Biochemist: The target is a PadR family transcriptional regulator from the Patescibacteria group: MEPFERFKRLNTEGNLWIYILSLGKEEEICDKDIRRLIFEKFSFLPNVFLVKRVLYRLKRNEYIKIGKYKGERAYKTTEKGLRELEEMKRFCHKLLQKV

The starting binder is a nanobody: QVQLVESGGGLVQAGDSLRLSCAASGRTSSIIVMGWFRQAPGKERERVASIDADDGDTDYADSVKGRFTISRDNAKRTLYLQMNTLKPEDTAVYYCAAIADDDYDYWGQGTQVTVSS

The two are predicted to dock like this:
């Protein structure tokens, strides 16, 4: 596998939490819409098993809150989740300035 | 809290079909997603197919798309993988997997599928 292809895989599917937290930062996101919204906004399509695994791991650690929105299962990113996303952005910014 | 047992593996020839079953027991109503994974000798385990337990949304690895079909019979608590047009490259141990709302991953012991030319 070429180095850049490996980098893309690790930083899309391999870090799926980034995109789940980003989607839910301003509004509730229905679980059924997650894969479509990731494809539309970030141009990759994670599989159902991976999305469910990451979603519930984020819930367990309180980076998101899962509930119902108009009768559908939905999530929203918590303040803890927002802080994690901001920390990642600062880290990436520093690295990119030195590469 | 969830037990998974695979069956239906075996030795077949290229081009044959085979249907794998996975019997689920225990707190099966807590399952949120199920899937089939496979591992060939010396290779990493890979996802073959997944099914959402709530809405039935499915996805497949590119290598099996159009040939394999995942389905679930909720009344019998059974997950299936219909494998058509089998190839030697499909030779692997196939695992049933589930994630429940308790955040635990559940795995079966696996069933061997061997496809000879």

Structural biologist: None of these binders has been made or assayed; all structures and effects on binding are predictions.

Biochemist: Numbering sequentially along each chain, will Gly35Leu in CDR1 let the binder engage the target more strongly?

Structural biologist: No, it is predicted to bind much less strongly. Gly35 only grazes the target's Phe49, and with leucine the complex cannot be modelled reliably. Glycine has no side chain, so it may leave room that the ring needs. The starting design remains our template, the best design so far.

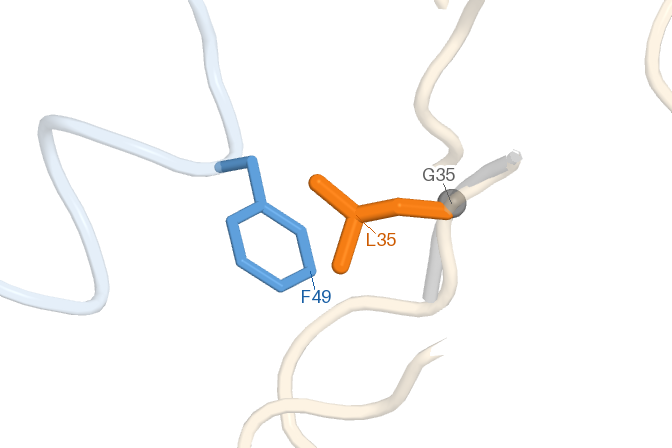
Gly35Leu laid onto the earlier pose near Phe49, with the old residue gray, the new one orange and the target blue. These views use one predicted model apiece and draw its polar contacts as dashes; the description keeps to bonds found in a majority of the models.

Biochemist: What impact does Asp101Ala, in CDR3, have on binding strength?

Structural biologist: Predicted strength decreases. Asp101 makes only glancing contact with the target's Tyr56, yet the alanine variant has no dependable placement. So small a contact hardly explains the loss; perhaps the aspartate helps shape the loop.

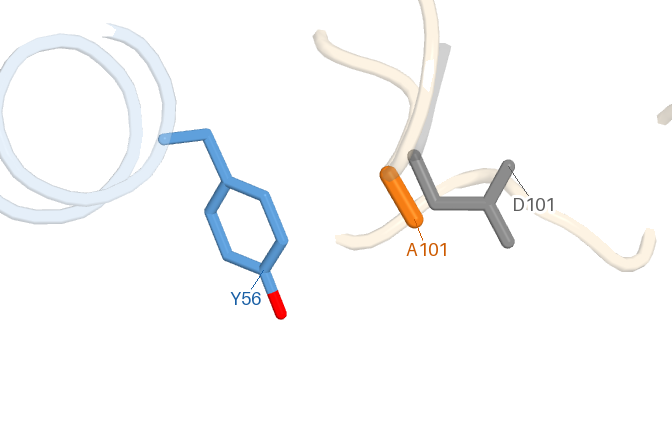
Asp101Ala beside the target's Tyr56.

Biochemist: Does Asp59Met, in CDR2, make the binder less effective?

Structural biologist: Yes, far less effective in the prediction. Asp59 rests against the target's Asn47 and Val48, where a loop meets a helix, and hydrogen-bonds to the backbone of Val48. With methionine, the binding mode becomes uncertain. Its greasy side chain is a poor partner for a backbone amide, which probably costs the binder an anchor.

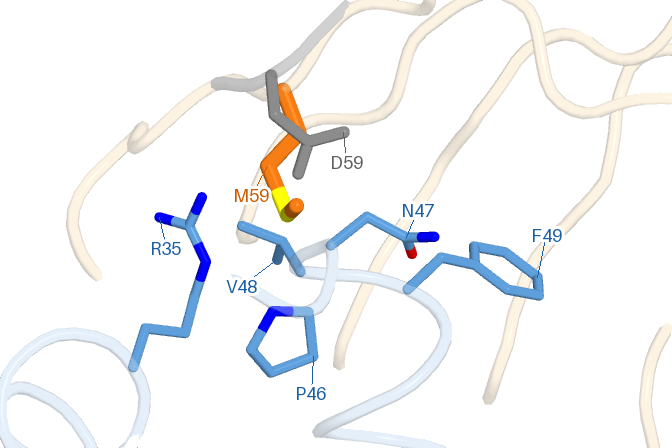
Asp59Met laid onto the earlier pose, with the target's Arg35, Pro46, Asn47, Val48 and Phe49.

Biochemist: Back in CDR1, will Gly35Glu give a stronger hold?

Structural biologist: No, the expected hold is weaker, though the drop is smaller than with leucine. Again no trustworthy complex emerges. A greasy and a charged side chain both do worse than glycine, which suggests that space beside the target's Phe49 is the constraint.

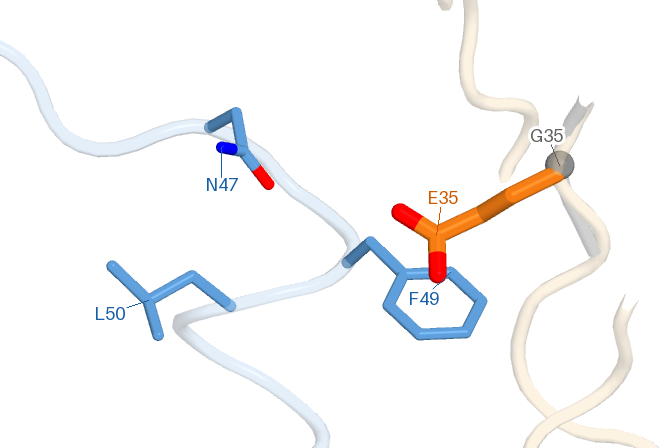
Gly35Glu laid onto the earlier pose, near the target's Asn47, Phe49 and Leu50.

Biochemist: How do Ile99Gln and Asp103Tyr together, both in CDR3, affect binding strength?

Structural biologist: Computed strength falls sharply. In the template, Ile99 lies against the target's Phe49 and Arg53, and Asp103 against its Arg60. The variant cannot be positioned with confidence. It puts a polar amide beside an aromatic ring and removes an acid from a basic neighborhood. Either could hurt, and this pair cannot separate them.

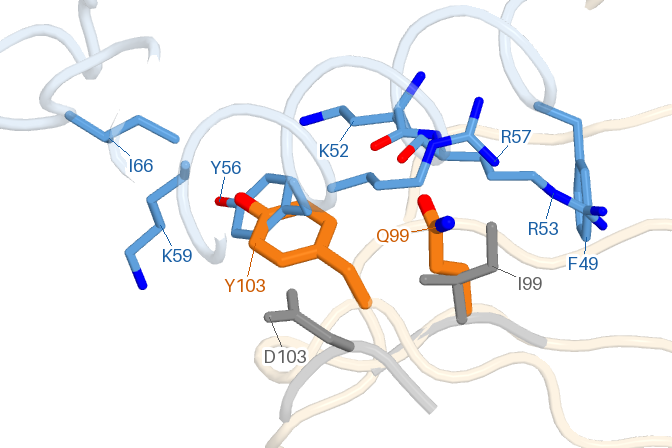
Ile99Gln and Asp103Tyr laid onto the earlier pose, with target residues including Phe49, Arg53, Tyr56 and Arg57.

Biochemist: Does Ile99Phe on its own leave the binder less effective?

Structural biologist: No, it is predicted to be more effective. Phenylalanine keeps the contacts with the target's Phe49 and Arg53 and also reaches Tyr56. Elsewhere, the binder's Asp52 now leans on the target's Lys52, and Asp101 gains a backbone hydrogen bond to Tyr56. A broad, flat ring probably covers this stretch of aromatic and arginine side chains better than isoleucine does. This variant becomes the template.

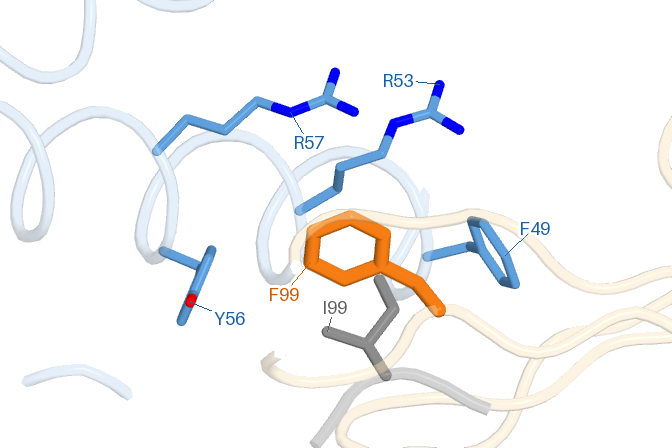
Ile99Phe among the target's Phe49, Arg53, Tyr56 and Arg57.

Biochemist: Will Asp105Tyr, further along CDR3, let it engage more strongly?

Structural biologist: No, much less strongly, according to the prediction. Asp105 forms a salt bridge with the target's Arg53, and with tyrosine the modelled arrangement is unreliable. A ring can stack against arginine, but it cannot balance the charge, which appears to be what matters here.

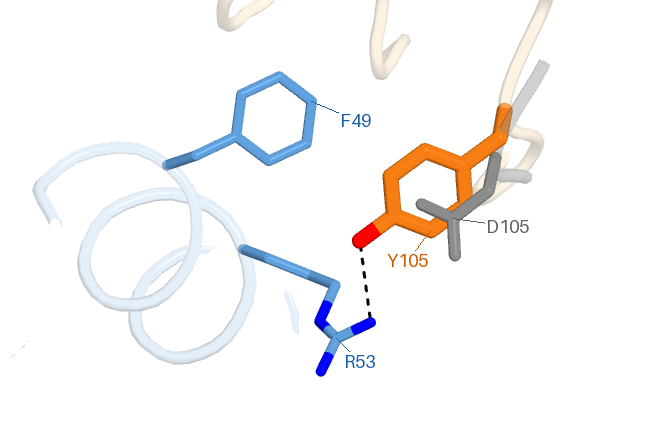
Asp105Tyr near the target's Phe49 and Arg53.

Biochemist: What is the impact of Asp57Glu, in CDR2?

Structural biologist: Predicted binding strength increases. In the current template, Asp57 makes a salt bridge with the target's Arg35. Glutamate preserves that and also touches the target's Val48. Its extra methylene plausibly lets it lie along the valine while the charged tip still meets the arginine. The change joins Phe99 in the template.

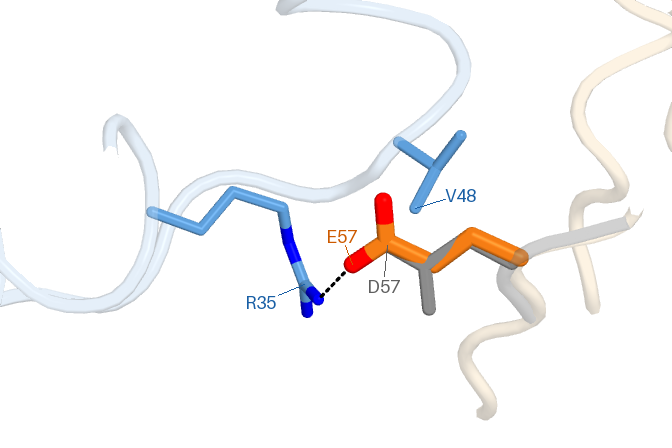
Asp57Glu with the target's Arg35 and Val48.

Biochemist: Does Asp101Tyr render the binder less effective?

Structural biologist: Yes, it is expected to be less effective. Both residues sit against the target's Tyr56 and make a backbone hydrogen bond to it, so the contacts don't explain the decline. Since alanine also loses ground here, the aspartate may contribute through loop shape or through its charge near a basic surface.

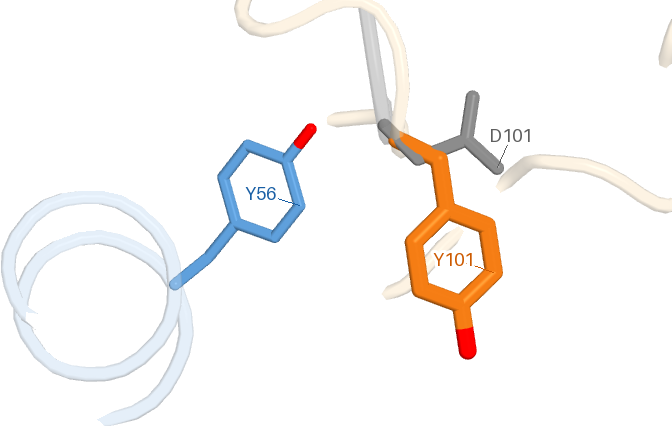
Asp101Tyr beside the target's Tyr56.

Biochemist: Will Asp59Tyr in CDR2, combined with Ala98Ile in CDR3, strengthen the interaction?

Structural biologist: No, the predicted interaction is far weaker. The template's Asp59 holds the backbone of the target's Val48, while Ala98 just brushes Phe49; the variant has no well-defined placement. Losing the aspartate is a likely cause, given the methionine result, but the bulkier isoleucine could contribute too.

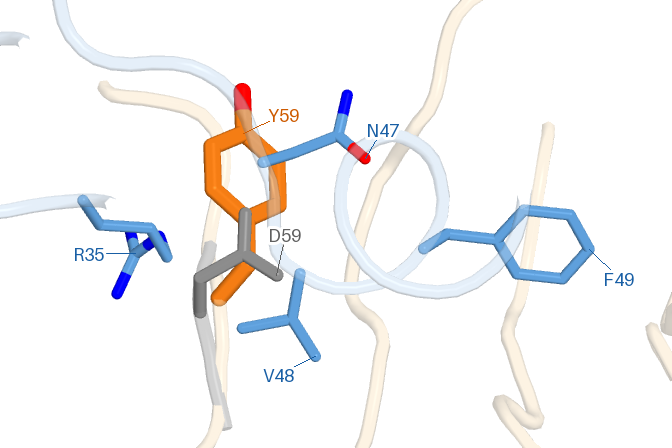
Asp59Tyr laid onto the earlier pose, with the target's Arg35, Asn47, Val48 and Phe49.

Biochemist: What do Asp55Ser in CDR2 and Tyr104His in CDR3 do to binding strength?

Structural biologist: Computed strength rises. Neither position touches the target consistently, before or after, and the binder's Asp103 even loses a backbone hydrogen bond to the target's Arg57. The contacts therefore don't account for the gain, and neither change can be credited alone. Both are carried into the template.

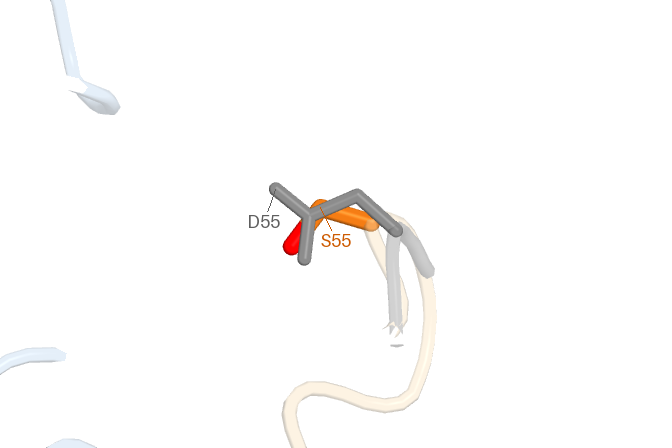
Asp55Ser, with no target residue close enough to be drawn.

Biochemist: Is the binder less effective with Ile32Phe, in CDR1?

Structural biologist: Yes, by a wide predicted margin. Ile32 nestles against the target's Lys52 and Tyr56, whereas the phenylalanine variant yields no convincing complex. The ring may simply be too large for that space. A swap that helps at position 99 need not transfer to another site, even one facing the same tyrosine.

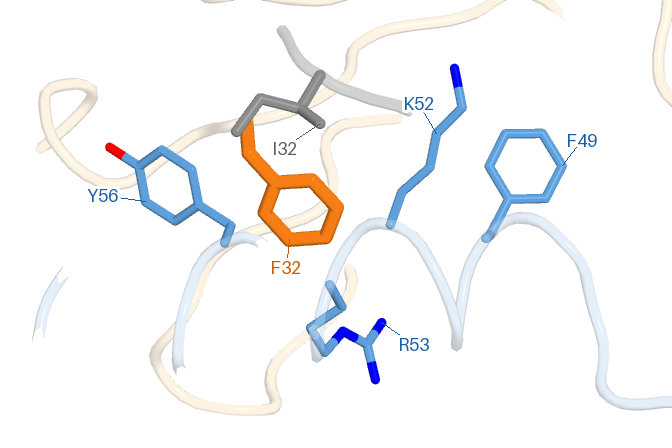
Ile32Phe among the target's Phe49, Lys52, Arg53 and Tyr56.

Biochemist: Will Asp59Asn let the binder grip more tightly?

Structural biologist: No, the modelled grip is much weaker. The aspartate's contacts with the target's Asn47 and Val48 give way to an uncertain binding mode. Asparagine is nearly the same size and can still hydrogen-bond, but it is neutral. Taken with the other replacements, this suggests that the site needs the carboxylate itself, a stronger acceptor for the Val48 backbone.

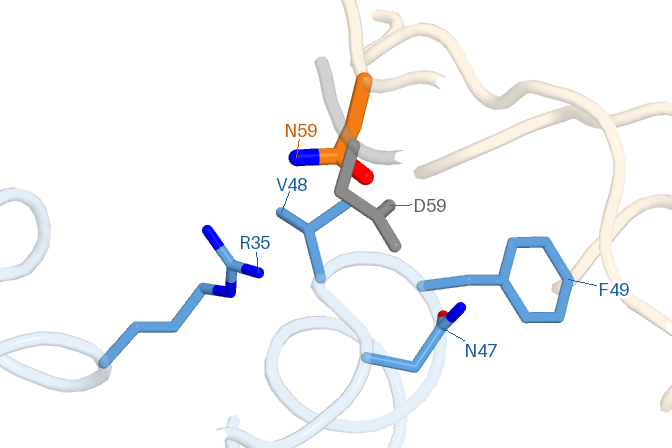
Asp59Asn with the target's Arg35, Asn47, Val48 and Phe49.

Biochemist: What effect does His104Thr have on binding strength?

Structural biologist: Predicted strength is essentially unaffected. Neither histidine nor threonine makes a lasting contact with the target, which fits a position that accepts either. The template keeps His104.

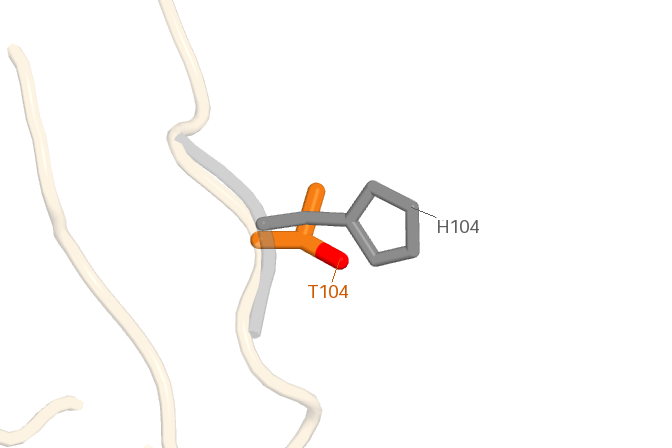
His104Thr, with no target residue near enough to be shown.

Biochemist: Do Met34Tyr in CDR1 and Asp105Pro in CDR3 make the binder less effective?

Structural biologist: Yes, far less effective, as computed. Met34 only skims the target's Phe49, while Asp105 lies against Arg53 and pairs with its charge. The variant cannot be placed reliably. Proline removes that acid, as tyrosine does at the same position, and also constrains the backbone. That seems a likely cause, although Met34Tyr may share the blame.

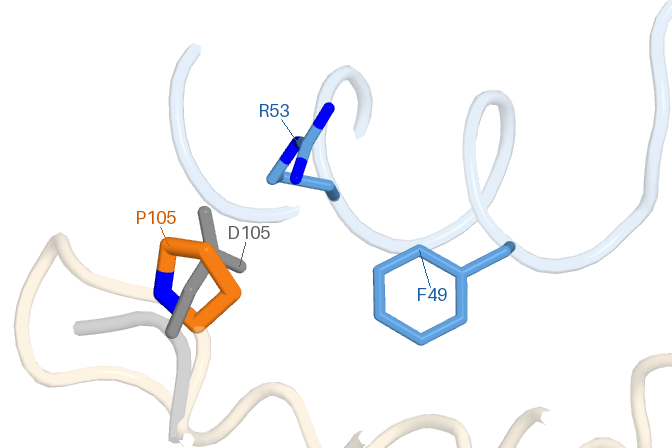
Asp105Pro laid onto the earlier pose, near the target's Phe49 and Arg53.

Biochemist: Will Ala98Val with Asp103Tyr, both in CDR3, give stronger engagement?

Structural biologist: No, predicted engagement is weaker. Valine, like alanine, hardly reaches the target's Phe49. In this template, Asp103 touches the target's Tyr56 and Arg57 and forms a salt bridge with the latter; tyrosine touches Tyr56 and Arg60 instead, without the bridge. The binder also loses the packing of Ser50 against Val48 and of Asp52 against Lys52, along with the backbone hydrogen bond from Asp101 to Tyr56. The missing charge pair may matter, but the valine's part is not isolated.

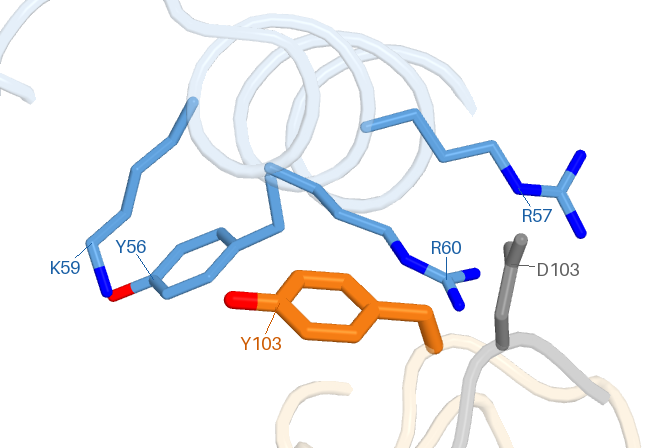
Asp103Tyr with the target's Tyr56, Arg57, Lys59 and Arg60.

Biochemist: How does binding strength respond to Ile32Val in CDR1 with Asp103Trp in CDR3?

Structural biologist: It drops steeply in the prediction. Valine retains the contacts with the target's Lys52 and Tyr56. Tryptophan lies against Tyr56 and Arg60 and hydrogen-bonds to the Tyr56 backbone, but gives up the Arg57 salt bridge. The same Ser50, Asp52 and Asp101 contacts disappear as in the previous variant. That recurrence hints that a large ring at 103 shifts the binder's seating, though the smaller valine could add to the loss.

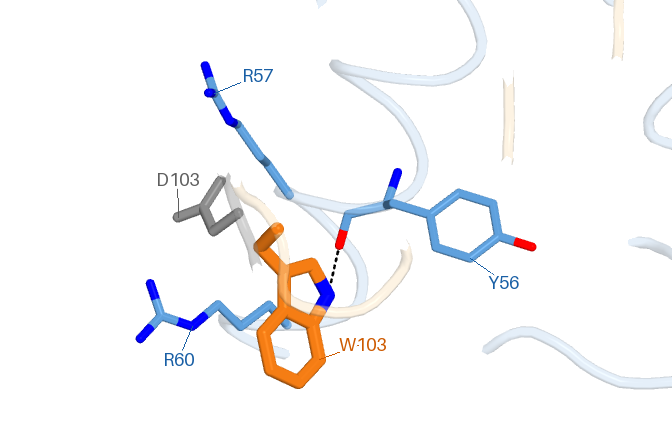
Asp103Trp with the target's Tyr56, Arg57 and Arg60.

Biochemist: Which design comes out best overall?

Structural biologist: The template carrying Asp55Ser, Asp57Glu, Ile99Phe and Tyr104His. It is predicted to bind far better than the starting nanobody, and its interface is modelled with confidence.

Its sequence is: QVQLVESGGGLVQAGDSLRLSCAASGRTSSIIVMGWFRQAPGKERERVASIDADSGETDYADSVKGRFTISRDNAKRTLYLQMNTLKPEDTAVYYCAAFADDDHDYWGQGTQVTVSS

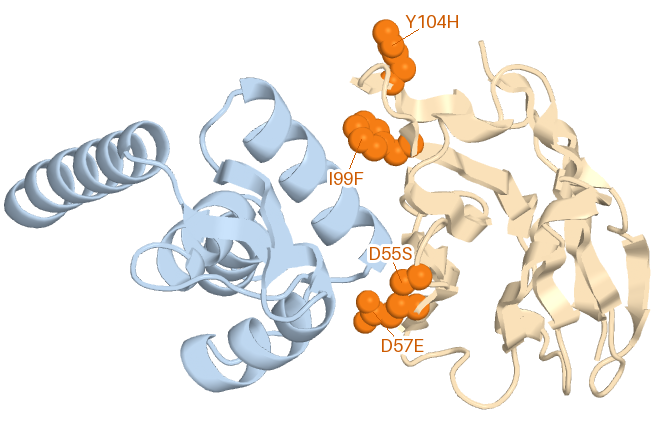
The final complex, with the target pale blue, the binder pale orange and the side chains that differ from the start as orange spheres.

Biochemist: So what does this target want from a binder?

Structural biologist: The predictions favor a fitted hydrophobic center surrounded by acids. The target's Phe49 is met by the binder's Val33, Phe37, Ser50, Ala97 and Phe99. An aromatic ring suits position 99, where it also spans the target's Arg53 and Tyr56, while isoleucine suits position 32, against Lys52 and Tyr56. Glycine is preferred at 35.

Around that center, the binder's acids pair with the target's basic residues: Asp52 with Lys52, Glu57 with Arg35, Asp103 with Arg57 and Asp105 with Arg53. The longer glutamate is favored at 57. Asp59 holds the target's Val48 backbone, and even asparagine is a poor substitute. Aspartate is also preferred at 101, for less obvious reasons. Ser55 and His104 help as a pair without steady contact, and threonine does as well at 104.

The predictions argue against adding bulk at 32 or 35 and against giving up the acids at 59, 101 or 105. Large rings at 103 also look unfavorable, although that evidence comes only from paired changes.